# Nanobody substitutions on a helical face of eIF2α

The surface covered by this nanobody was mostly helical, with a neighbouring patch of strand and a few loop residues at its edges. It belonged to the alpha subunit of translation initiation factor 2 (eIF2α) from Pyrococcus abyssi.

Target sequence: AREYPEEGEFVVATVKRIHNYGAFLELDEYPGKEAFMHISEVASTWVRNIRDYLKEGQKVVAKVIRVDPRKGHIDLSLRRVTQQQRKAKLQEFKRAQKAENLLKLAAEKLGKDFETAWREVWVPLEEEWGEVYAAFEDAAKDGIDVLKGHVPDEWLPVLKEIIDNYVEVPTVTIDAEFEITVPKPNGVEIIKEALIRARDRANKEKDVEVKFTYLGAPRYRIDITAPDYYKAEEVLESIAEEILRVIKEAGGEATLLRKEK

Starting nanobody: QVQLQESGGGLVQAGGSLRLSCAASGDIFEYFAMGWYRQAPGKEREFVATITSGGSTYYADSVKGRFTISRDNAKNTVYLQMNSLKPEDTAVYYCAADLTGYWFIGTPDEYKYWGQGTQVTVSS

Structure prediction before any mutation:
Amino acid sequence: AREYPEEGEFVVATVKRIHNYGAFLELDEYPGKEAFMHISEVASTWVRNIRDYLKEGQKVVAKVIRVDPRKGHIDLSLRRVTQQQRKAKLQEFKRAQKAENLLKLAAEKLGKDFETAWREVWVPLEEEWGEVYAAFEDAAKDGIDVLKGHVPDEWLPVLKEIIDNYVEVPTVTIDAEFEITVPKPNGVEIIKEALIRARDRANKEKDVEVKFTYLGAPRYRIDITAPDYYKAEEVLESIAEEILRVIKEAGGEATLLRKEK
Amino acid sequence: QVQLQESGGGLVQAGGSLRLSCAASGDIFEYFAMGWYRQAPGKEREFVATITSGGSTYYADSVKGRFTISRDNAKNTVYLQMNSLKPEDTAVYYCAADLTGYWFIGTPDEYKYWGQGTQVTVSS
């Protein structure tokens, strides 16, 4: 880790002192470093009262606009950070903090100090995945064996336990439509039962969620959330086969419609 | 998995006091930022107070000076002492936890863990 940030870098900083002319902040990612944000850099509009925008103790995402390492001066801007840049940096920071806290717990459970955990686990995973939390997510999705060869084997059982308990699998969502008709007096109930049964069966699978939405006869939307696109498509195909079979056996018709865009 | 359970709600007269508790299960409590949120009928859930893993506290303007948040890591519990209660404080109070250990003012935070809520009713 560098001693000073680079010009242009987005950082997380904590507001420490507020004055009429600006604010002093600590850099959360650069321990011991204080930075200054001039009032002109707080917002793109004219700032009448800086306390309408900043509160002591507040964490912000700011852009580093000047660094003078000889004097220890670091200048920050809030107004030069887009909402998209702020969200991306905040997510990155939160994921790093979660990973660090989980690794601290793992070290505690294994009886090791954090320096050892950093050297043996953090560094190798950061080098290979670019981000330690991403490695934890892969392990949550594909199993702890994805970490073999990257960290000493003694860490694997404790990391598996912690990852299983605290790391959610990232997911994707796809959607499609069915056209379903059953020309019988109780056709609507037959359709409802078929959809509910297919949904409930699919929802028993790990990290899979299926929802149906009635769009107006004869149209029904299906939304499938799954760990990746291939799994989501597999679930869709399975559900479609079940629905088409059940509806045809009941004397109806069902067609799966895919969106072209 | 982490579970959060609130207690201490009830009916109280205006000007009175209540102390809410939130017990957390699991072995990672000391790393959580803990918070209280409330939801009145017909309104969105709103922030009340938070305490970071390091003990720093933050309050909504509407409760500042009247409410105090604290935590006891040995008991895996966060508390909300509510004094000088007003009818406007009537709501379901929810305990929340965030694994980052921090709370960001003015950001849409992703809280992974929530309690089921406890009703606080302040009569005039």

Numbering runs sequentially along each chain and follows no antibody scheme. All structures and outcomes here were computed, and none was measured in an assay.

At the start, the binder's CDR1 loop lay near target N101, K104 and L105, while CDR3 ran along the helix toward target L90 and reached across to K59. Each step was compared with the reference, meaning the best design up to that point.

## Step 1: T100->A

Binder T100, in CDR3, rested against target K94 and K98. Substituting alanine was expected to leave binding about as it was, so the starting design remained the reference.

A100 touched only target K94, while new contacts elsewhere included a salt bridge from binder D61 to target K55. Alanine removes both a methyl group and a hydroxyl, and the effects may have offset each other.

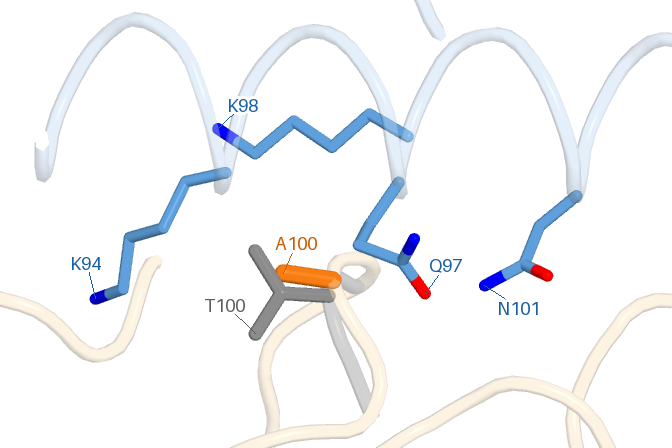
T100->A beside target K94, Q97, K98 and N101, with the old side chain gray, the new one orange and target residues blue. These views use one predicted model apiece and draw its polar contacts as dashes; the description keeps to bonds found in a majority of the models.

## Step 2: D109->W

Binder D109, also in CDR3, had no steady contact with the target. In this model, tryptophan appeared to leave the nanobody worse at binding, and it was dropped.

The variant could not be placed confidently on the target, so contacts offered no explanation. A bulky ring replacing a small acid may have disturbed the loop's shape.

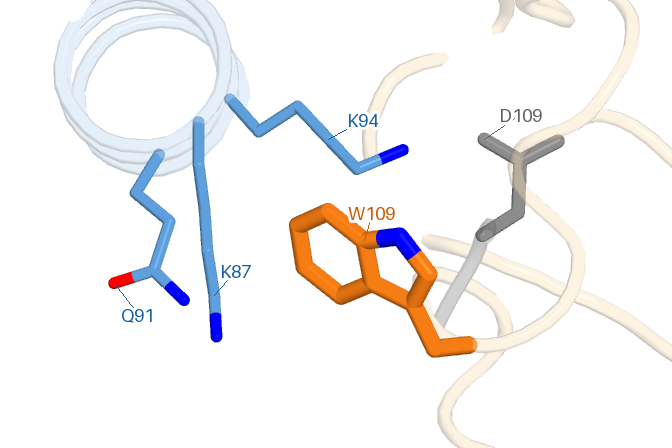
D109->W with target K87, Q91 and K94.

## Step 3: T100->N

The binder threonine lying against target K94 and K98 next became asparagine. With this substitution, the predicted complex was weaker, and threonine stayed.

No reliable arrangement of the complex emerged. One possibility is that the longer, polar amide fitted poorly beside the two lysines.

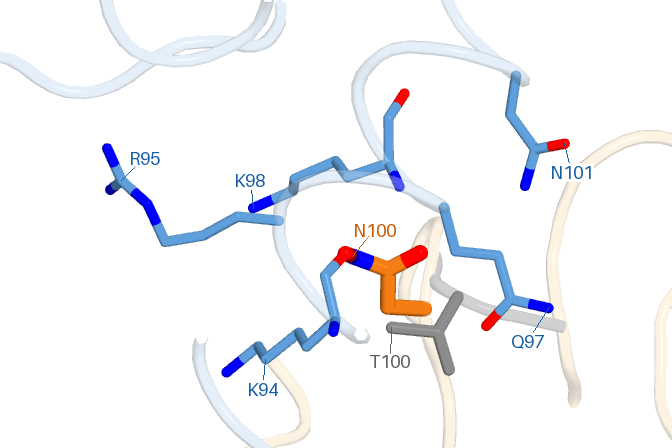
T100->N with target K94, R95, Q97, K98 and N101.

## Step 4: T100->S

Serine kept the hydroxyl of binder T100 but removed its methyl group, again beside target K94 and K98. The substitution was expected to improve binding greatly, and this design became the reference.

S100 touched target K94. Binder D98 gained a salt bridge to that lysine and binder Y102 met target F93, although binder K112 lost its salt bridge to target E168. Since alanine had made little difference and asparagine had fared worse, the position seemed to favor small size together with a hydroxyl. The contacts did not reveal what the hydroxyl contributed.

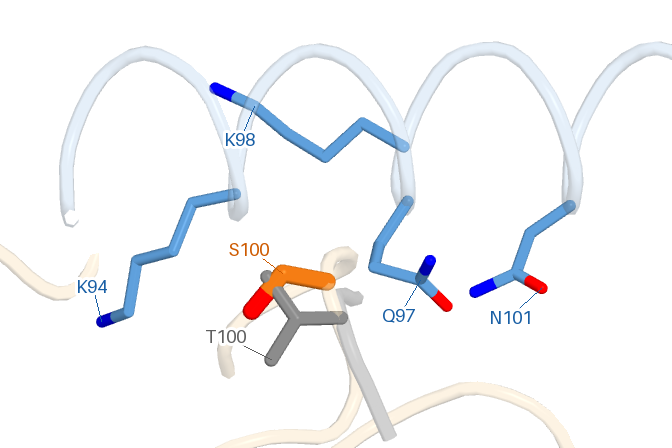
T100->S with target K94, Q97, K98 and N101.

## Step 5: F104->Q

Binder F104, in CDR3, nestled among target V12, K59, L90, F93 and K94. In the model, glutamine appeared to make the nanobody a poorer binder, so phenylalanine was retained.

Q104 made a hydrogen bond to target R86 but gave up the ring's packing. Valine, leucine, phenylalanine and the carbon chains of lysines form a largely nonpolar patch, which probably suited an amide poorly.

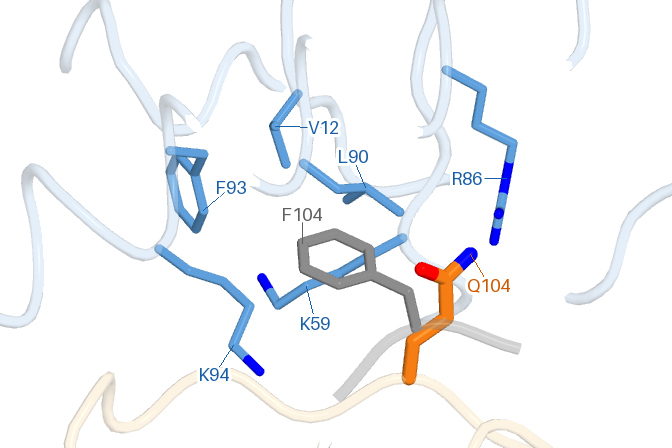
F104->Q with target V12, K59, R86, L90, F93 and K94.

## Step 6: Y31->N

Binder Y31, in CDR1, leaned on target N101 and K104. When asparagine was introduced, the predicted complex was about as tight as before, and the reference stood.

N31 kept the contact with target N101 alone. Binder D27 lost its hydrogen bond to target Y166, while binder Q1 and Y113 gained hydrogen bonds in that region. The ring's reach to target K104 seemed dispensable, or was compensated.

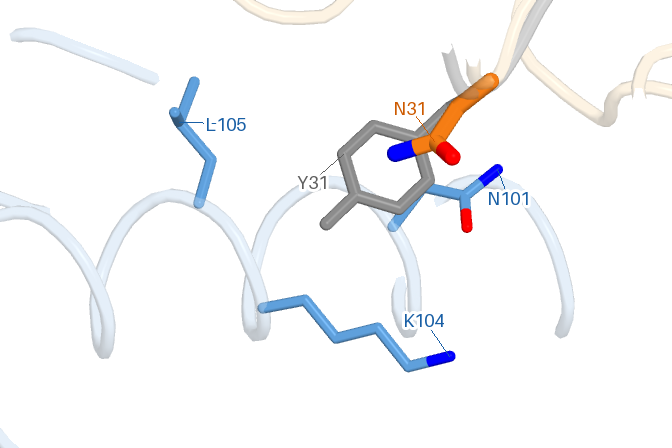
Y31->N with target N101, K104 and L105.

## Step 7: I105->E

Binder I105, in CDR3, touched target Q58 and made a backbone hydrogen bond to target R86. Glutamate was expected to improve binding, and it joined S100 in the reference.

E105 kept the backbone bond and lost the packing, and binder K112 regained its salt bridge to target E168. An acid may suit this lysine- and arginine-rich neighbourhood, but E105 formed no salt bridge itself, so the contacts explained the gain only partly.

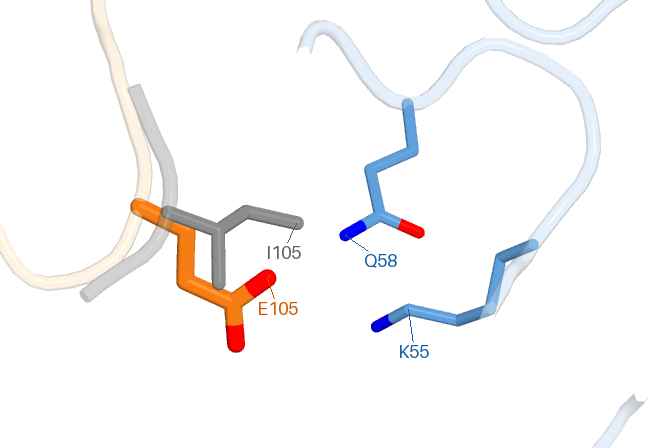
I105->E with target K55 and Q58.

## Step 8: E110->D and K112->N

In CDR3, binder E110 only grazed target K94. Binder K112 lay against target E168, formed a salt bridge with it and hydrogen-bonded to the backbone of target Y166. In this model, the paired substitutions appeared to leave binding no better or worse, and neither was kept.

D110 formed a salt bridge with target K94, whereas N112 merely brushed target K98. One ion pair may simply have replaced another.

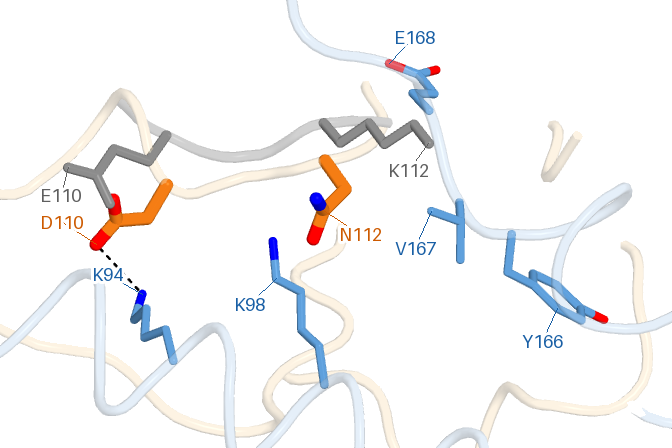
E110->D and K112->N with target K94, K98, Y166 and E168.

## Step 9: F104->V and K112->N

This step changed both the binder ring in the nonpolar patch and the binder lysine that engaged target Y166 and E168. With valine and asparagine in place, the predicted strength of the complex was much the same, and the reference was unchanged.

V104 still touched target K59 and L90, while N112 hardly reached target K98 and E168. Unlike glutamine, valine is nonpolar, which may explain why it was tolerated, although its effect was not tested alone.

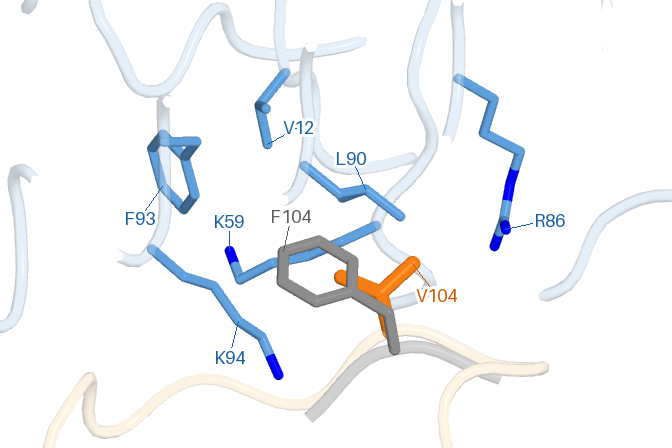
F104->V with target V12, K59, L90, F93 and K94.

## Step 10: K112->N and Y113->G

Binder K112 held target Y166 and E168, and its CDR3 neighbour Y113 skimmed target N165 and Y166. Replacing them with asparagine and glycine was expected to leave binding as it was, and the pair was not carried forward.

N112 made only glancing contacts, and G113 made no steady ones. Binder Q1 settled against target N165 and Y166, perhaps making up for the lost interactions.

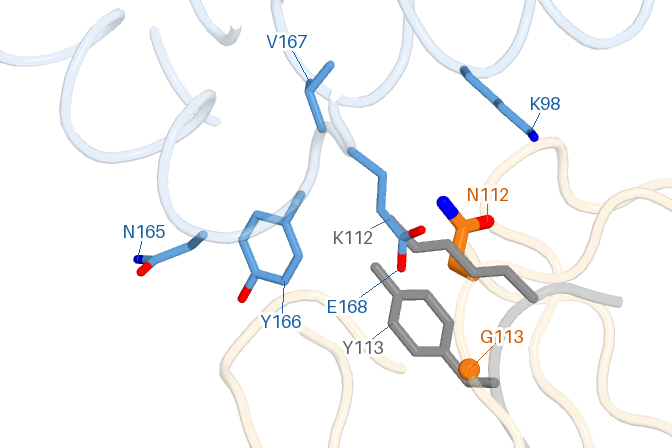
K112->N and Y113->G with target K98, N165, Y166 and E168.

## Step 11: E30->R and K112->D

Both substitutions reversed a charge. Binder E30, in CDR1, had no steady contact in the reference, though it had sat near target E108 at the start. Binder K112 still engaged target Y166 and E168. In this model, the pair appeared to make the nanobody better at binding, and both entered the reference.

R30 formed a salt bridge with target E108, and D112 formed one with target K98, against which binder S100 now also rested. Better charge matching at these two sites was the likely reason, but neither substitution could be credited separately.

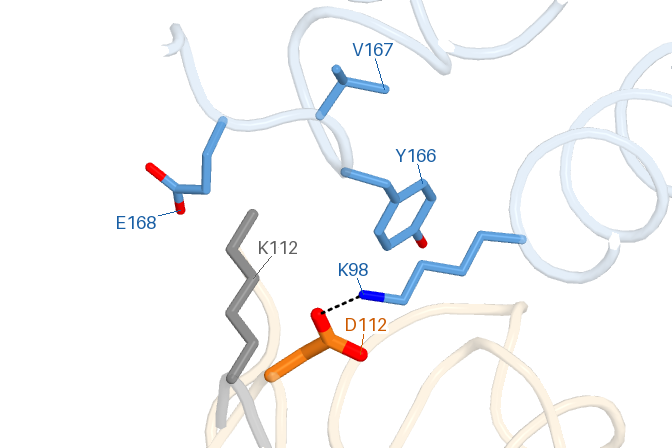
K112->D with target K98, Y166, V167 and E168.

## Step 12: S100->Y and T107->L

Binder S100 lay against target K94 and K98, while binder T107, further along CDR3, scarcely met target R86 and L90. When tyrosine and leucine were introduced, the predicted complex was far weaker, and both were discarded.

Y100 touched target K94, Q97 and K98, and L107 reached target L90. However, binder Y102 lost target K59 and F93, and binder F104 lost target K94. Added bulk may have displaced these rings. That would fit the apparent preference for a small residue at binder position 100, though leucine could also have contributed.

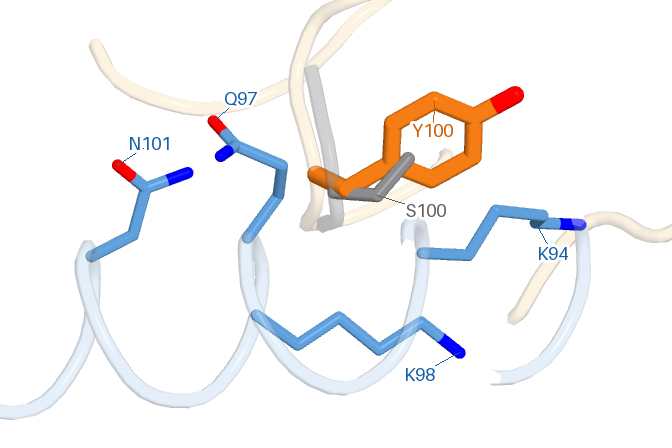
S100->Y with target K94, Q97, K98 and N101.

## Step 13: F104->Y

Tyrosine added a hydroxyl to the binder ring seated among target V12, K59, L90, F93 and K94. The substitution was expected to weaken binding, so F104 stayed.

Y104 kept target V12, K59 and L90 but lost F93 and K94, and binder E105 lost its backbone bond to target R86. As with glutamine, a polar group seemed ill suited to this patch, and the extra length may have shifted the ring.

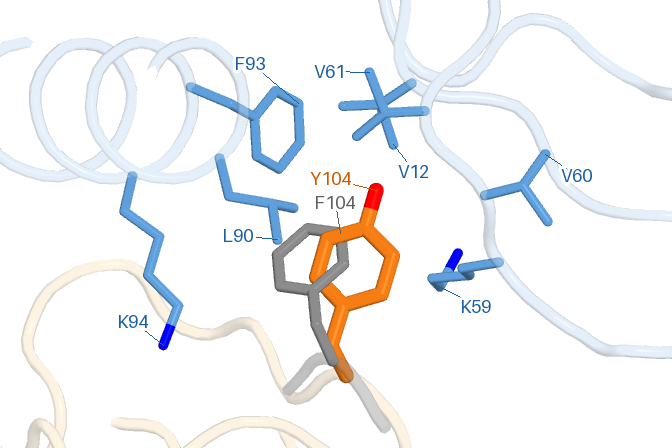
F104->Y with target V12, K59, L90, F93 and K94.

## Step 14: Y102->M

Binder Y102, in CDR3, lay across target K59, F93 and Q97. In this model, methionine appeared to bind neither better nor worse, and tyrosine was retained.

M102 touched the same target residues, suggesting that a flexible nonpolar chain could cover this surface about as well as a ring.

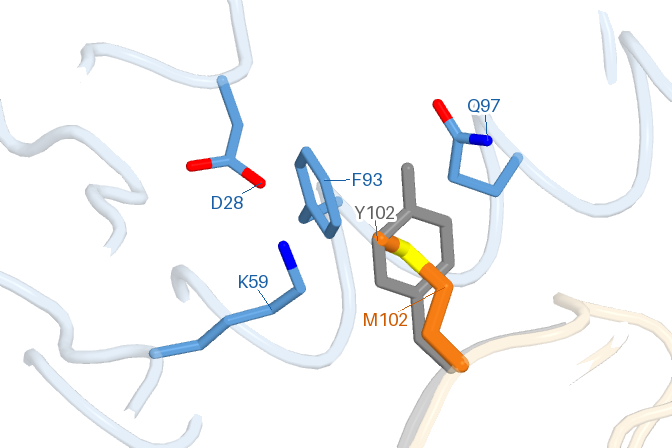
Y102->M with target D28, K59, F93 and Q97.

## The design with E30->R, T100->S, I105->E and K112->D

The reference established in step 11 was the best design overall, and it was predicted to bind far better than the start, with a confidently modelled interface.

Final nanobody: QVQLQESGGGLVQAGGSLRLSCAASGDIFRYFAMGWYRQAPGKEREFVATITSGGSTYYADSVKGRFTISRDNAKNTVYLQMNSLKPEDTAVYYCAADLSGYWFEGTPDEYDYWGQGTQVTVSS

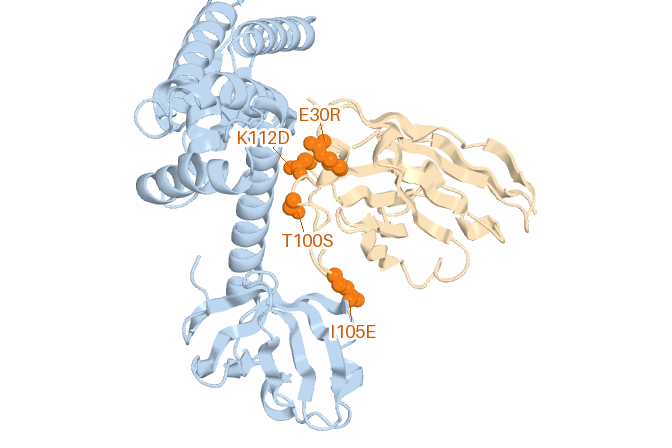
The whole final complex, with the target pale blue, the binder pale orange and the side chains that differ from the start as orange spheres.

## What this target wants from a binder

The predictions favored a CDR3 that packed closely along the target helix, with binder L99, S100, Y102 and F104 at its centre. Serine at binder position 100 gave the largest single gain. Position 104 appeared to need a nonpolar side chain, with valine tolerated in a paired substitution, and position 102 accepted tyrosine or methionine. Binder V2, D27 and I28 covered the region around target L105 and Y166, but these residues, like binder L99, were never varied.

Around that core, the predictions favored complementary charges. Binder R30 and D112, tested together, paired with target E108 and K98, and binder D98 paired with target K94. Glutamate was also preferred to isoleucine at binder position 105, for less clear reasons.

On the binder, the predictions argued against polar groups at position 104, asparagine at 100, and the bulky combination of Y100 and L107. They also disfavored tryptophan at 109, a reminder that a position with no steady target contact can still matter.